The target was a bacterial MmcQ/YjbR family DNA-binding protein.

Target sequence: MKDRLLAKPEAELDYPFGPDAAVFKVQGKMFALLYQRGGSECVNLKCDPHEAVGLRDLFAAVTPGYHMNKRHWNSVRLDGSVPDGELQRMIDQSYTLVVRGLPAATRRGLEARHGRAALYGVTA

Starting nanobody (VHH), numbered sequentially rather than by an antibody scheme: QLQLVESGGGLVQAGGSLRLSCTASGSTFLMGWFRQGPGKEREFVAVIWVSDGTTYYVDSVKGRFTISRDNAKNTLYLQMNSLKSEDTAVYYCAAWEDDRDNWGYWGKGTRVTVSS

Predicted complex (target, then binder):
């Protein structure tokens, strides 16, 4: 999981809460939190509020964001029940939402260094 | 602007206990303790989420230190038991700043010295 999150452009790993929770940031803004809960590895990912509700309805492993704004964040239990393609889409969307929320100058700098496809996907 | 004021530091013999306090001038959802020993970088000690009371600790203090919060007083505590000389440091109270997505508010620190 860490390697997949770090594969995002300019992703940085930090431990602001000590060794038991890994925070992944782009330009200082968090797009993922990786931790253990109830014996399972979990990841918190940012999500559009409407899509977040839909994903919670589709997957028992997807719940309102633990320790996060529950409107904009989901917790995903990494127990194999969420298909890998769906998990990757959730990771990509979280990253994209965070990048789109950055200050315009910072966002344009990322676009110049990596291109819009790497940041936002084909439909950017 | 959030202000944090630590107290409760002092000189204590190894094996002893101290309780640190930190009063906050406003609300935050996440508070913690850091420390800086002589010649060392500042390191994480403990964190508490105000909303649900969840805590994390650095391994070297687990079972000896307890972070807690009194919501009515806007006060963060660190109960330090079984103190070791390695615990000698300046202890800092910290609070999360949402706009920075990081620890953005810091106290001036309170000194703890553990003598053998």
């Amino acid at each position: 999981m860490k390697d997949r999150l770090l594969a995002k452009p300019e992703a940085e790993l930090d431990y602001p809460f000590g060794p038991d929770a890994a925070v992944f940031k782009v330009q200082g803004k968090m797009f993922a939190l990786l931790y253990q809960r109830g014996g399972s590895e979990c990841v918190n990912l940012k999500c559009d509020p409407h899509e977040a509700v839909g994903l919670r309805d589709l997957f028992a492993a997807v719940t309102p964001g633990y320790h996060m704004n529950k409107r904009h964040w989901n917790s995903v239990r990494l127990d194999g029940s969420v298909p890998d393609g769906e998990l990757q889409r959730m990771i990509d969307q979280s990253y994209t939402l965070v990048v789109r929320g950055l200050p315009a100058a910072t966002r344009r700098g990322l676009e110049a260094r990596h291109g819009r496809a790497a940041l936002y996907g084909v439909t950017a | 602007q959030l202000q944090l004021v630590e107290s409760g530091g002092g000189l204590v013999q190894a094996g002893g206990s101290l309780r640190l306090s930190c009063t906050a001038s406003g609300s935050t959802f996440l508070m913690g303790w850091f420390r800086q020993g002589p010649g060392k970088e500042r390191e994480f000690v403990a964190v508490i989420w105000v909303s649900d009371g969840t805590t994390y600790y650095v391994d070297s203090v687990k079972g000896r230190f307890t972070i807690s919060r009194d919501n009515a007083k806007n006060t963060l505590y660190l109960q330090m038991n079984s103190l070791k000389s390695e615990d000698t440091a300046v202890y800092y109270c910290a609070a999360w700043e949402d706009d920075r997505d990081n620890w953005g508010y810091w106290g001036k620190g309170t000194r703890v010295t553990v003598s053998s």

All structures and binding effects described here were computed, and only experiments could confirm them.

The first mutant carried p.Trp96Ile, replacing a binder tryptophan that lay against Pro16 and Phe17 in a target loop. This variant lost a great deal of predicted affinity relative to the starting design, which remained the parent sequence. The complex could not be modelled reliably, so the new contacts were unknown. Isoleucine kept the hydrophobic character, but probably lacked the broad, flat face that suits contact with proline and phenylalanine rings.

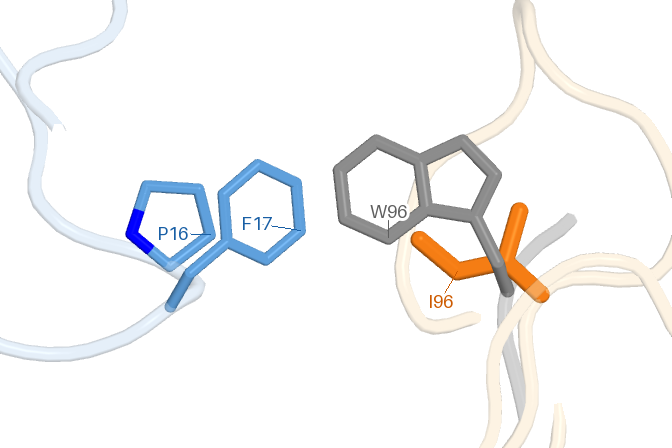
The p.Trp96Ile mutant laid onto the parent's pose beside target Pro16 and Phe17, with the old side chain gray, the new one orange and target residues blue. Each close-up shows one of several predicted models, with close polar atoms joined by dashes; the text goes by what most predictions agree on, which may be fewer bonds.

The change p.Trp49Phe put a smaller aromatic ring where the binder touched target Phe17 and His67. The takeaway was that predicted binding held about steady, and the parent sequence was kept. Phe49 reached the same target residues, which suggested that a single ring could supply the packing needed here.

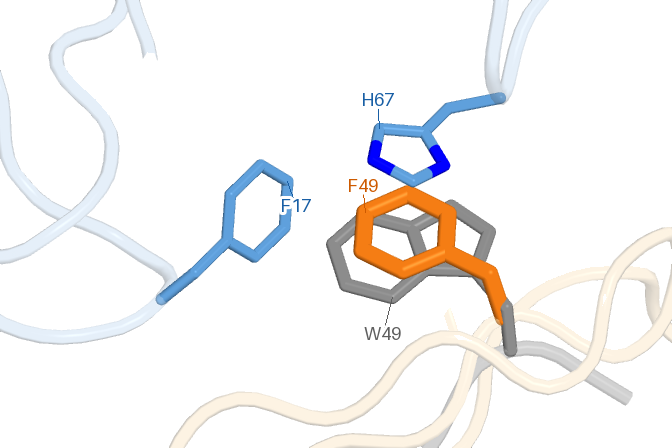
The p.Trp49Phe change with target Phe17 and His67.

In p.Asp52Asn, a neutral amide replaced a binder aspartate that only grazed target Tyr66 and His67. The change was expected to leave the complex about as strong as before, and it was not carried forward. Asn52 rested against Tyr66 and hydrogen-bonded to His67, while binder Trp49 gained a hydrogen bond to the His67 backbone. The added contacts brought no clear benefit, and the negative charge seemed dispensable in this background.

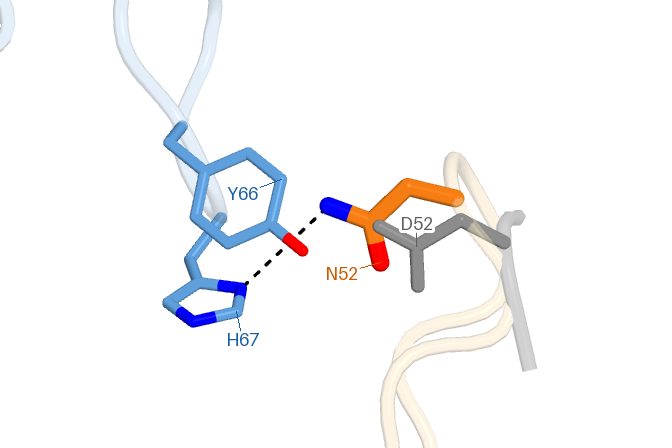
The p.Asp52Asn change with target Tyr66 and His67.

With p.Trp96Leu, a different aliphatic side chain replaced the tryptophan that met target Pro16 and Phe17. The variant lost much of its predicted affinity, and no trustworthy binding arrangement emerged. Leucine and isoleucine branch at different carbons yet fared alike, so the missing indole ring was a likelier cause than the shape of either substitute.

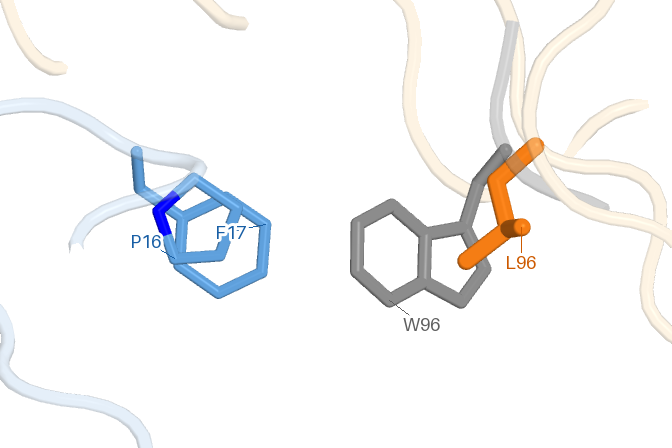
The p.Trp96Leu mutant laid onto the parent's pose, with target Pro16 and Phe17.

The change p.Trp103Phe altered a binder tryptophan that hydrogen-bonded to the backbone of target Pro16 and leaned on Phe17. It was expected to weaken the complex greatly, and the binder's placement became uncertain. Phenylalanine is aromatic but smaller, and it has no ring NH to donate a hydrogen bond. Either difference could have mattered.

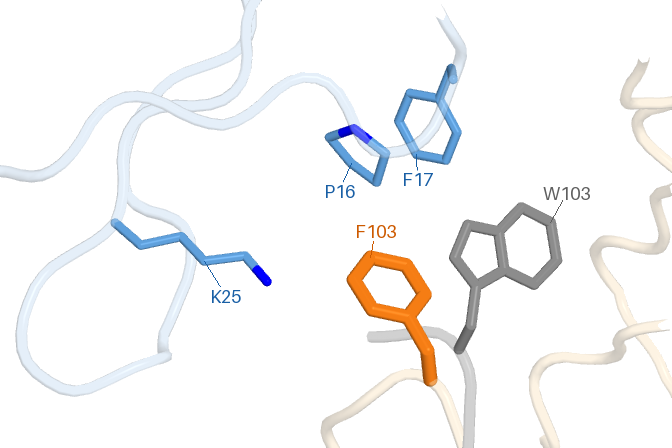
The p.Trp103Phe mutant laid onto the parent's pose, with target Pro16, Phe17 and Lys25.

Next, p.Asp52Ser shortened the binder aspartate at the fringe of target Tyr66 and His67. The takeaway here was that predicted binding deteriorated sharply. No dependable structure resulted, and the aspartate's slight contacts did not explain so large a loss. Since asparagine had been tolerated, a carbonyl-bearing side chain of that length may have helped to shape the binder's own loop.

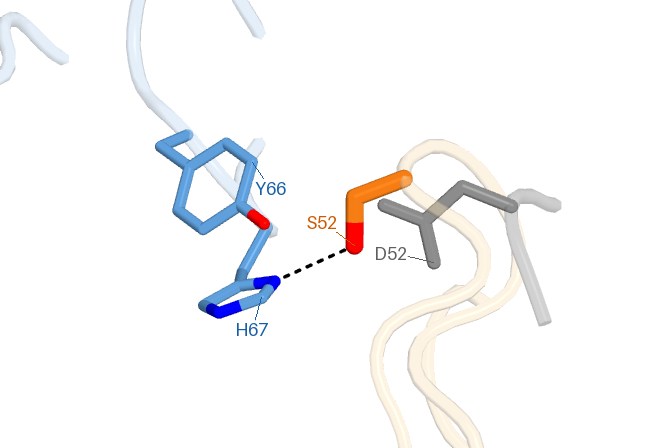
The p.Asp52Ser change with target Tyr66 and His67.

The mutant p.Asp99Trp placed a large aromatic residue at a binder position linked to target Lys29 by a backbone hydrogen bond. Its computed affinity fell steeply, and its contacts could not be assigned with confidence. A backbone bond alone did not account for this. The indole may have crowded the loop, or the lost negative charge may have been useful near the target's lysine.

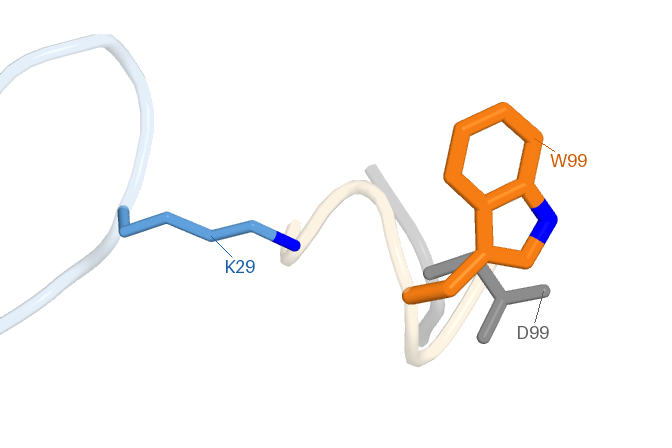
The p.Asp99Trp change with target Lys29.

In p.Asp52Tyr, a phenol ring replaced the aspartate that brushed target Tyr66 and His67. The takeaway was that modelled binding deteriorated, though less severely than with serine. The bound arrangement was again in doubt. With both a smaller and a larger residue faring worse, this position appeared to prefer the shape shared by aspartate and asparagine.

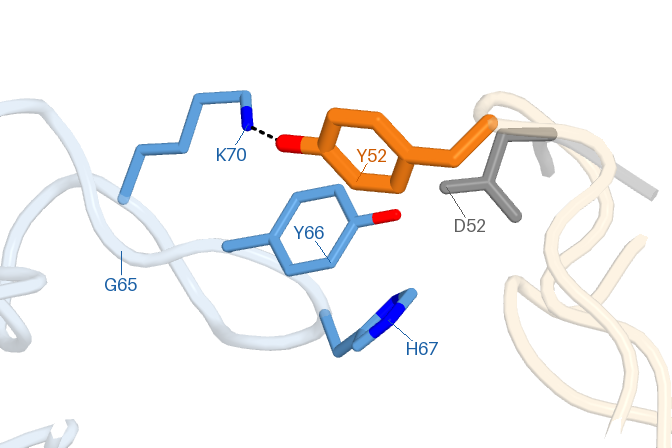
The p.Asp52Tyr change with target Gly65, Tyr66, His67 and Lys70.

The change p.Asn102Leu exchanged a polar binder residue, in only marginal contact with target Pro16 and Lys25, for a hydrophobic one of similar size. It was expected to weaken the complex substantially, and it gave no reliable model of the interface. Direct contacts offered little explanation. Perhaps the amide helped to organize the loop holding binder Asp101 and Trp103, both of which engaged the target.

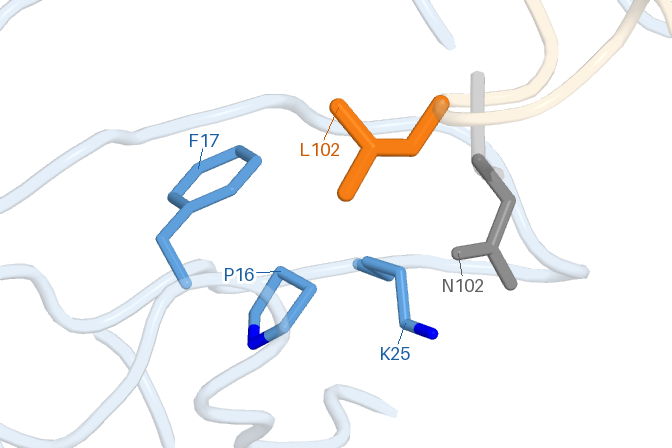
The p.Asn102Leu change with target Pro16, Phe17 and Lys25.

A double mutant combined p.Phe29Ser and p.Trp49Phe. Binder Phe29 had scarcely reached target His67, whereas Trp49 lay against both Phe17 and His67. This variant gained predicted affinity and became the parent sequence, carrying both changes forward. Ser29 made no persistent target contact, Phe49 kept the tryptophan's partners, and binder Asp101 gained a salt bridge to target Lys29. Because p.Trp49Phe alone had been roughly neutral, the gain probably came from p.Phe29Ser or from the pairing, perhaps through a small shift in how the binder's loops sat.

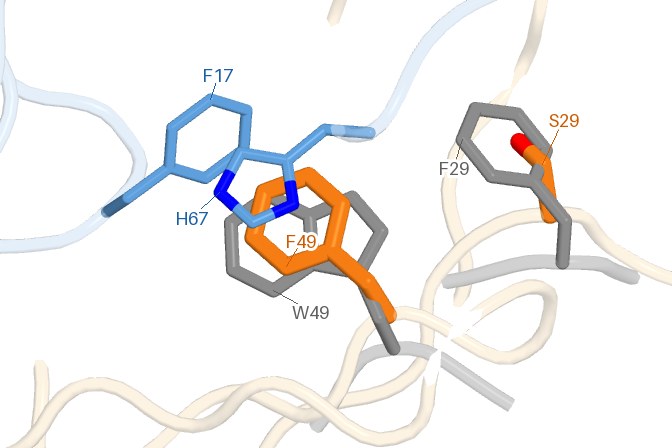
The p.Phe29Ser and p.Trp49Phe changes with target Phe17 and His67.

On that background, p.Thr54Leu replaced a binder threonine that hydrogen-bonded to target Tyr66 and nestled against Tyr66 and His67. The takeaway was that predicted binding deteriorated badly. Leucine still touched both residues but made no hydrogen bond, and binder Asp101 lost its packing against target Lys29. A bulkier side chain without a hydroxyl probably suited this polar spot poorly and may have nudged the binder out of place.

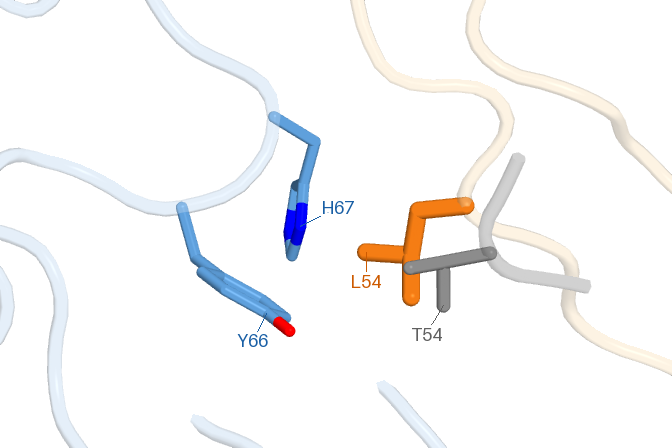
The p.Thr54Leu change with target Tyr66 and His67.

The changes p.Val47Phe and p.Ser51Gln came together. Binder Val47 had pressed against target Phe17, while Ser51 had only skimmed His67. The pair was expected to weaken the complex greatly, and no convincing bound structure was obtained. Both changes added bulk, making crowding plausible, but neither was tested alone, so the loss could not be assigned to either.

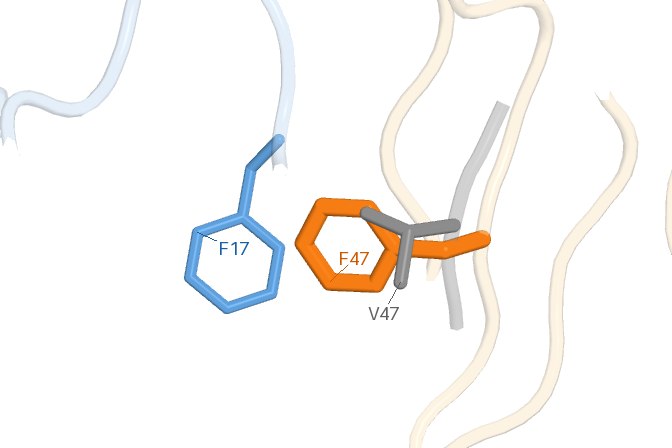
The p.Val47Phe change of the double mutant with target Phe17.

The change p.Leu30Val trimmed another binder side chain in contact with target Phe17. The variant gained modelled affinity and became the new parent sequence. Val30 still met Phe17, and binder Asp101 now also packed against target Met30. The shorter residue may have preserved the hydrophobic contact while letting the rest of the binder settle more closely.

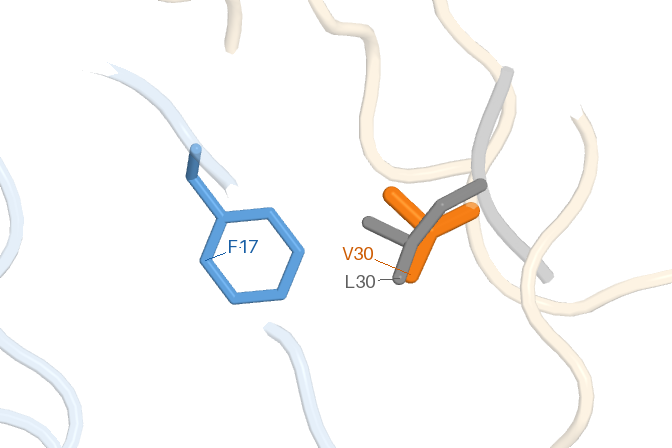
The p.Leu30Val change with target Phe17.

In p.Trp103Val, a small branched residue replaced the tryptophan that bonded to the target's Pro16 backbone and touched Phe17. The takeaway was that computed binding deteriorated severely, leaving the binder's position unresolved. Together with the phenylalanine result, this suggested that position 103 depended on the full indole, with its large surface and hydrogen-bond donor.

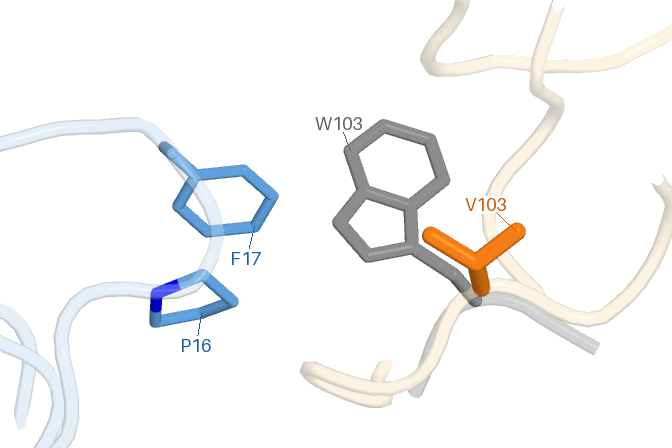
The p.Trp103Val change with target Pro16 and Phe17.

The mutant p.Phe49His introduced an imidazole where the binder's phenyl ring contacted target Phe17 and His67. The change was expected to make the complex far weaker, and the new contacts could not be established. Tryptophan and phenylalanine had both served here, so histidine was probably too polar or too small to partner Phe17.

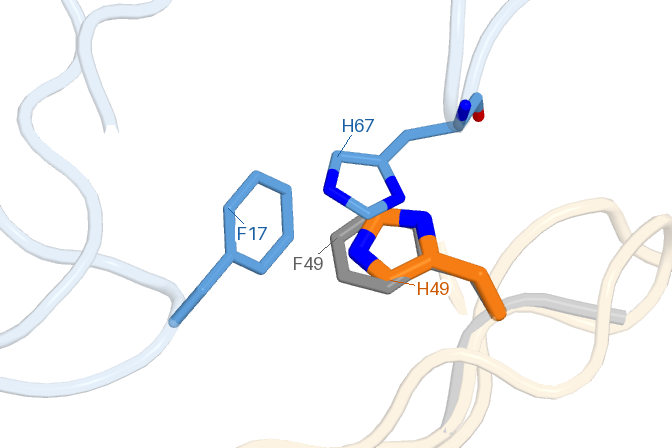
The p.Phe49His mutant laid onto the parent's pose, with target Phe17 and His67.

Another double mutant joined p.Phe49Tyr with p.Asp101Ser. Binder Phe49 had touched target Phe17 and His67. Binder Asp101 had lain against target Lys29 and Met30, with a salt bridge to Lys29, a hydrogen bond to the Met30 backbone and a backbone hydrogen bond to Lys25. The variant lost much of its predicted affinity and could not be placed on the target with confidence. Removing such a well-connected carboxylate was a plausible cause, but the added hydroxyl at position 49 could also have contributed, and the two effects were not separated.

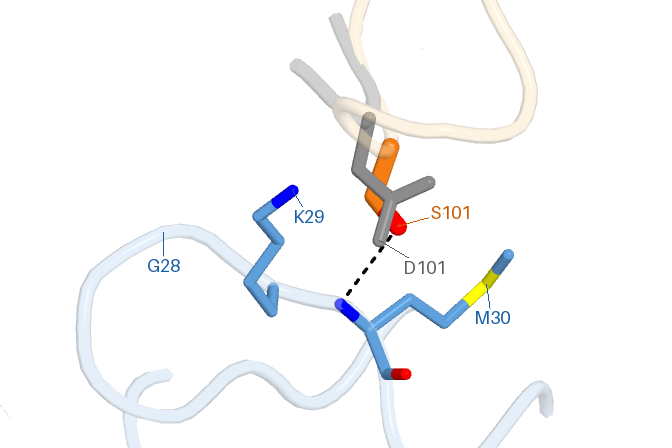
The p.Asp101Ser change of the double mutant with target Gly28, Lys29 and Met30.

The change p.Thr54Ser removed a methyl group from the binder threonine that hydrogen-bonded to target Tyr66 and touched both Tyr66 and His67. The takeaway was that predicted binding improved, and the change was kept. Ser54 stayed against Tyr66 but hydrogen-bonded to His67 instead. Binder Ser51 gained hydrogen bonds to the backbones of target His67 and Met68, while binder Asp52 gave up a hydrogen bond to His67 and came to rest against target Lys70. Set beside the leucine result, this suggested that a small hydroxyl-bearing residue let the binder and target loops fit together more closely.

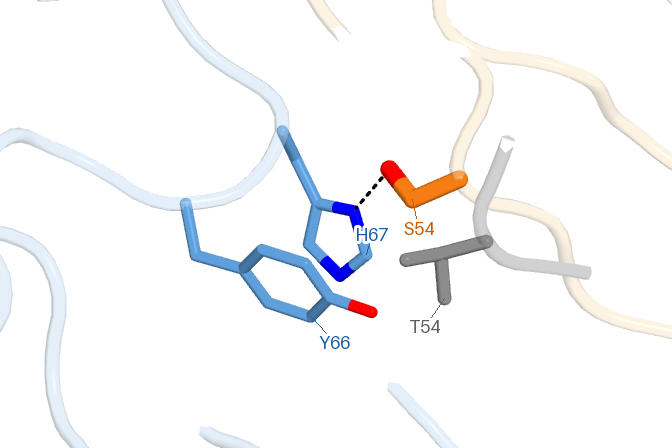
The p.Thr54Ser change with target Tyr66 and His67.

The best design of the series carried p.Phe29Ser, p.Leu30Val, p.Trp49Phe and p.Thr54Ser. Its predicted binding was far better than that of the starting design, and its interface was modelled with confidence.

Final sequence: QLQLVESGGGLVQAGGSLRLSCTASGSTSVMGWFRQGPGKEREFVAVIFVSDGSTYYVDSVKGRFTISRDNAKNTLYLQMNSLKSEDTAVYYCAAWEDDRDNWGYWGKGTRVTVSS

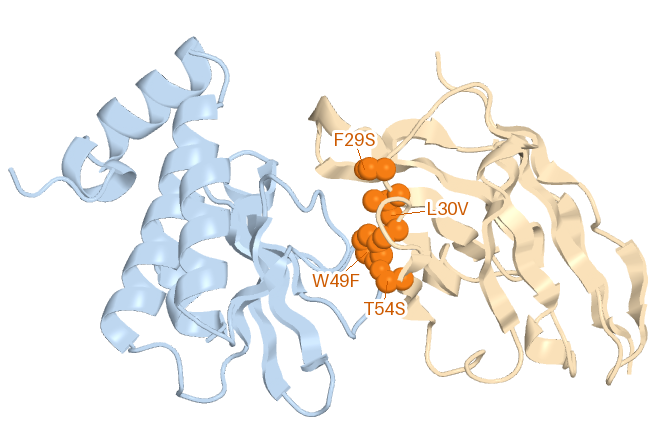
The whole final complex, with the target pale blue, the binder pale orange and the side chains that differ from the start shown as orange spheres.

Overall, the predictions favored a binder that surrounded target Phe17 with hydrophobic side chains, here Val30, Phe44, Val47, Phe49, Trp96 and Trp103. They favored tryptophan at 96 and 103, phenylalanine or tryptophan at 49, and valine over leucine at 30. Binder position 29 needed no aromatic ring, and serine served well there alongside Phe49.

Around that core, the predictions favored polar residues. Binder Asp99 and Asp101 faced target Lys29, with Asp101 also reaching Lys25 and Met30. Binder Ser51, Asp52 and Ser54 matched the target loop from Tyr66 to Lys70, where Asp52 formed a salt bridge with Lys70 in the final model. Binder Tyr56 and Lys62 contacted target Asp20, and binder Asp59 placed a like charge close to it, but these positions were never varied.

The changes to avoid, according to the predictions, were smaller residues at 96 or 103, histidine at 49, serine or tyrosine at 52, and large hydrophobic residues at 54, 99 or 102. Enlarging 47 and 51 together was also disfavored, as was pairing tyrosine at 49 with serine at 101. The best predicted binding came from keeping Trp96, Trp103 and the acidic residues near the target's lysines, with compact side chains at 29, 30 and 54.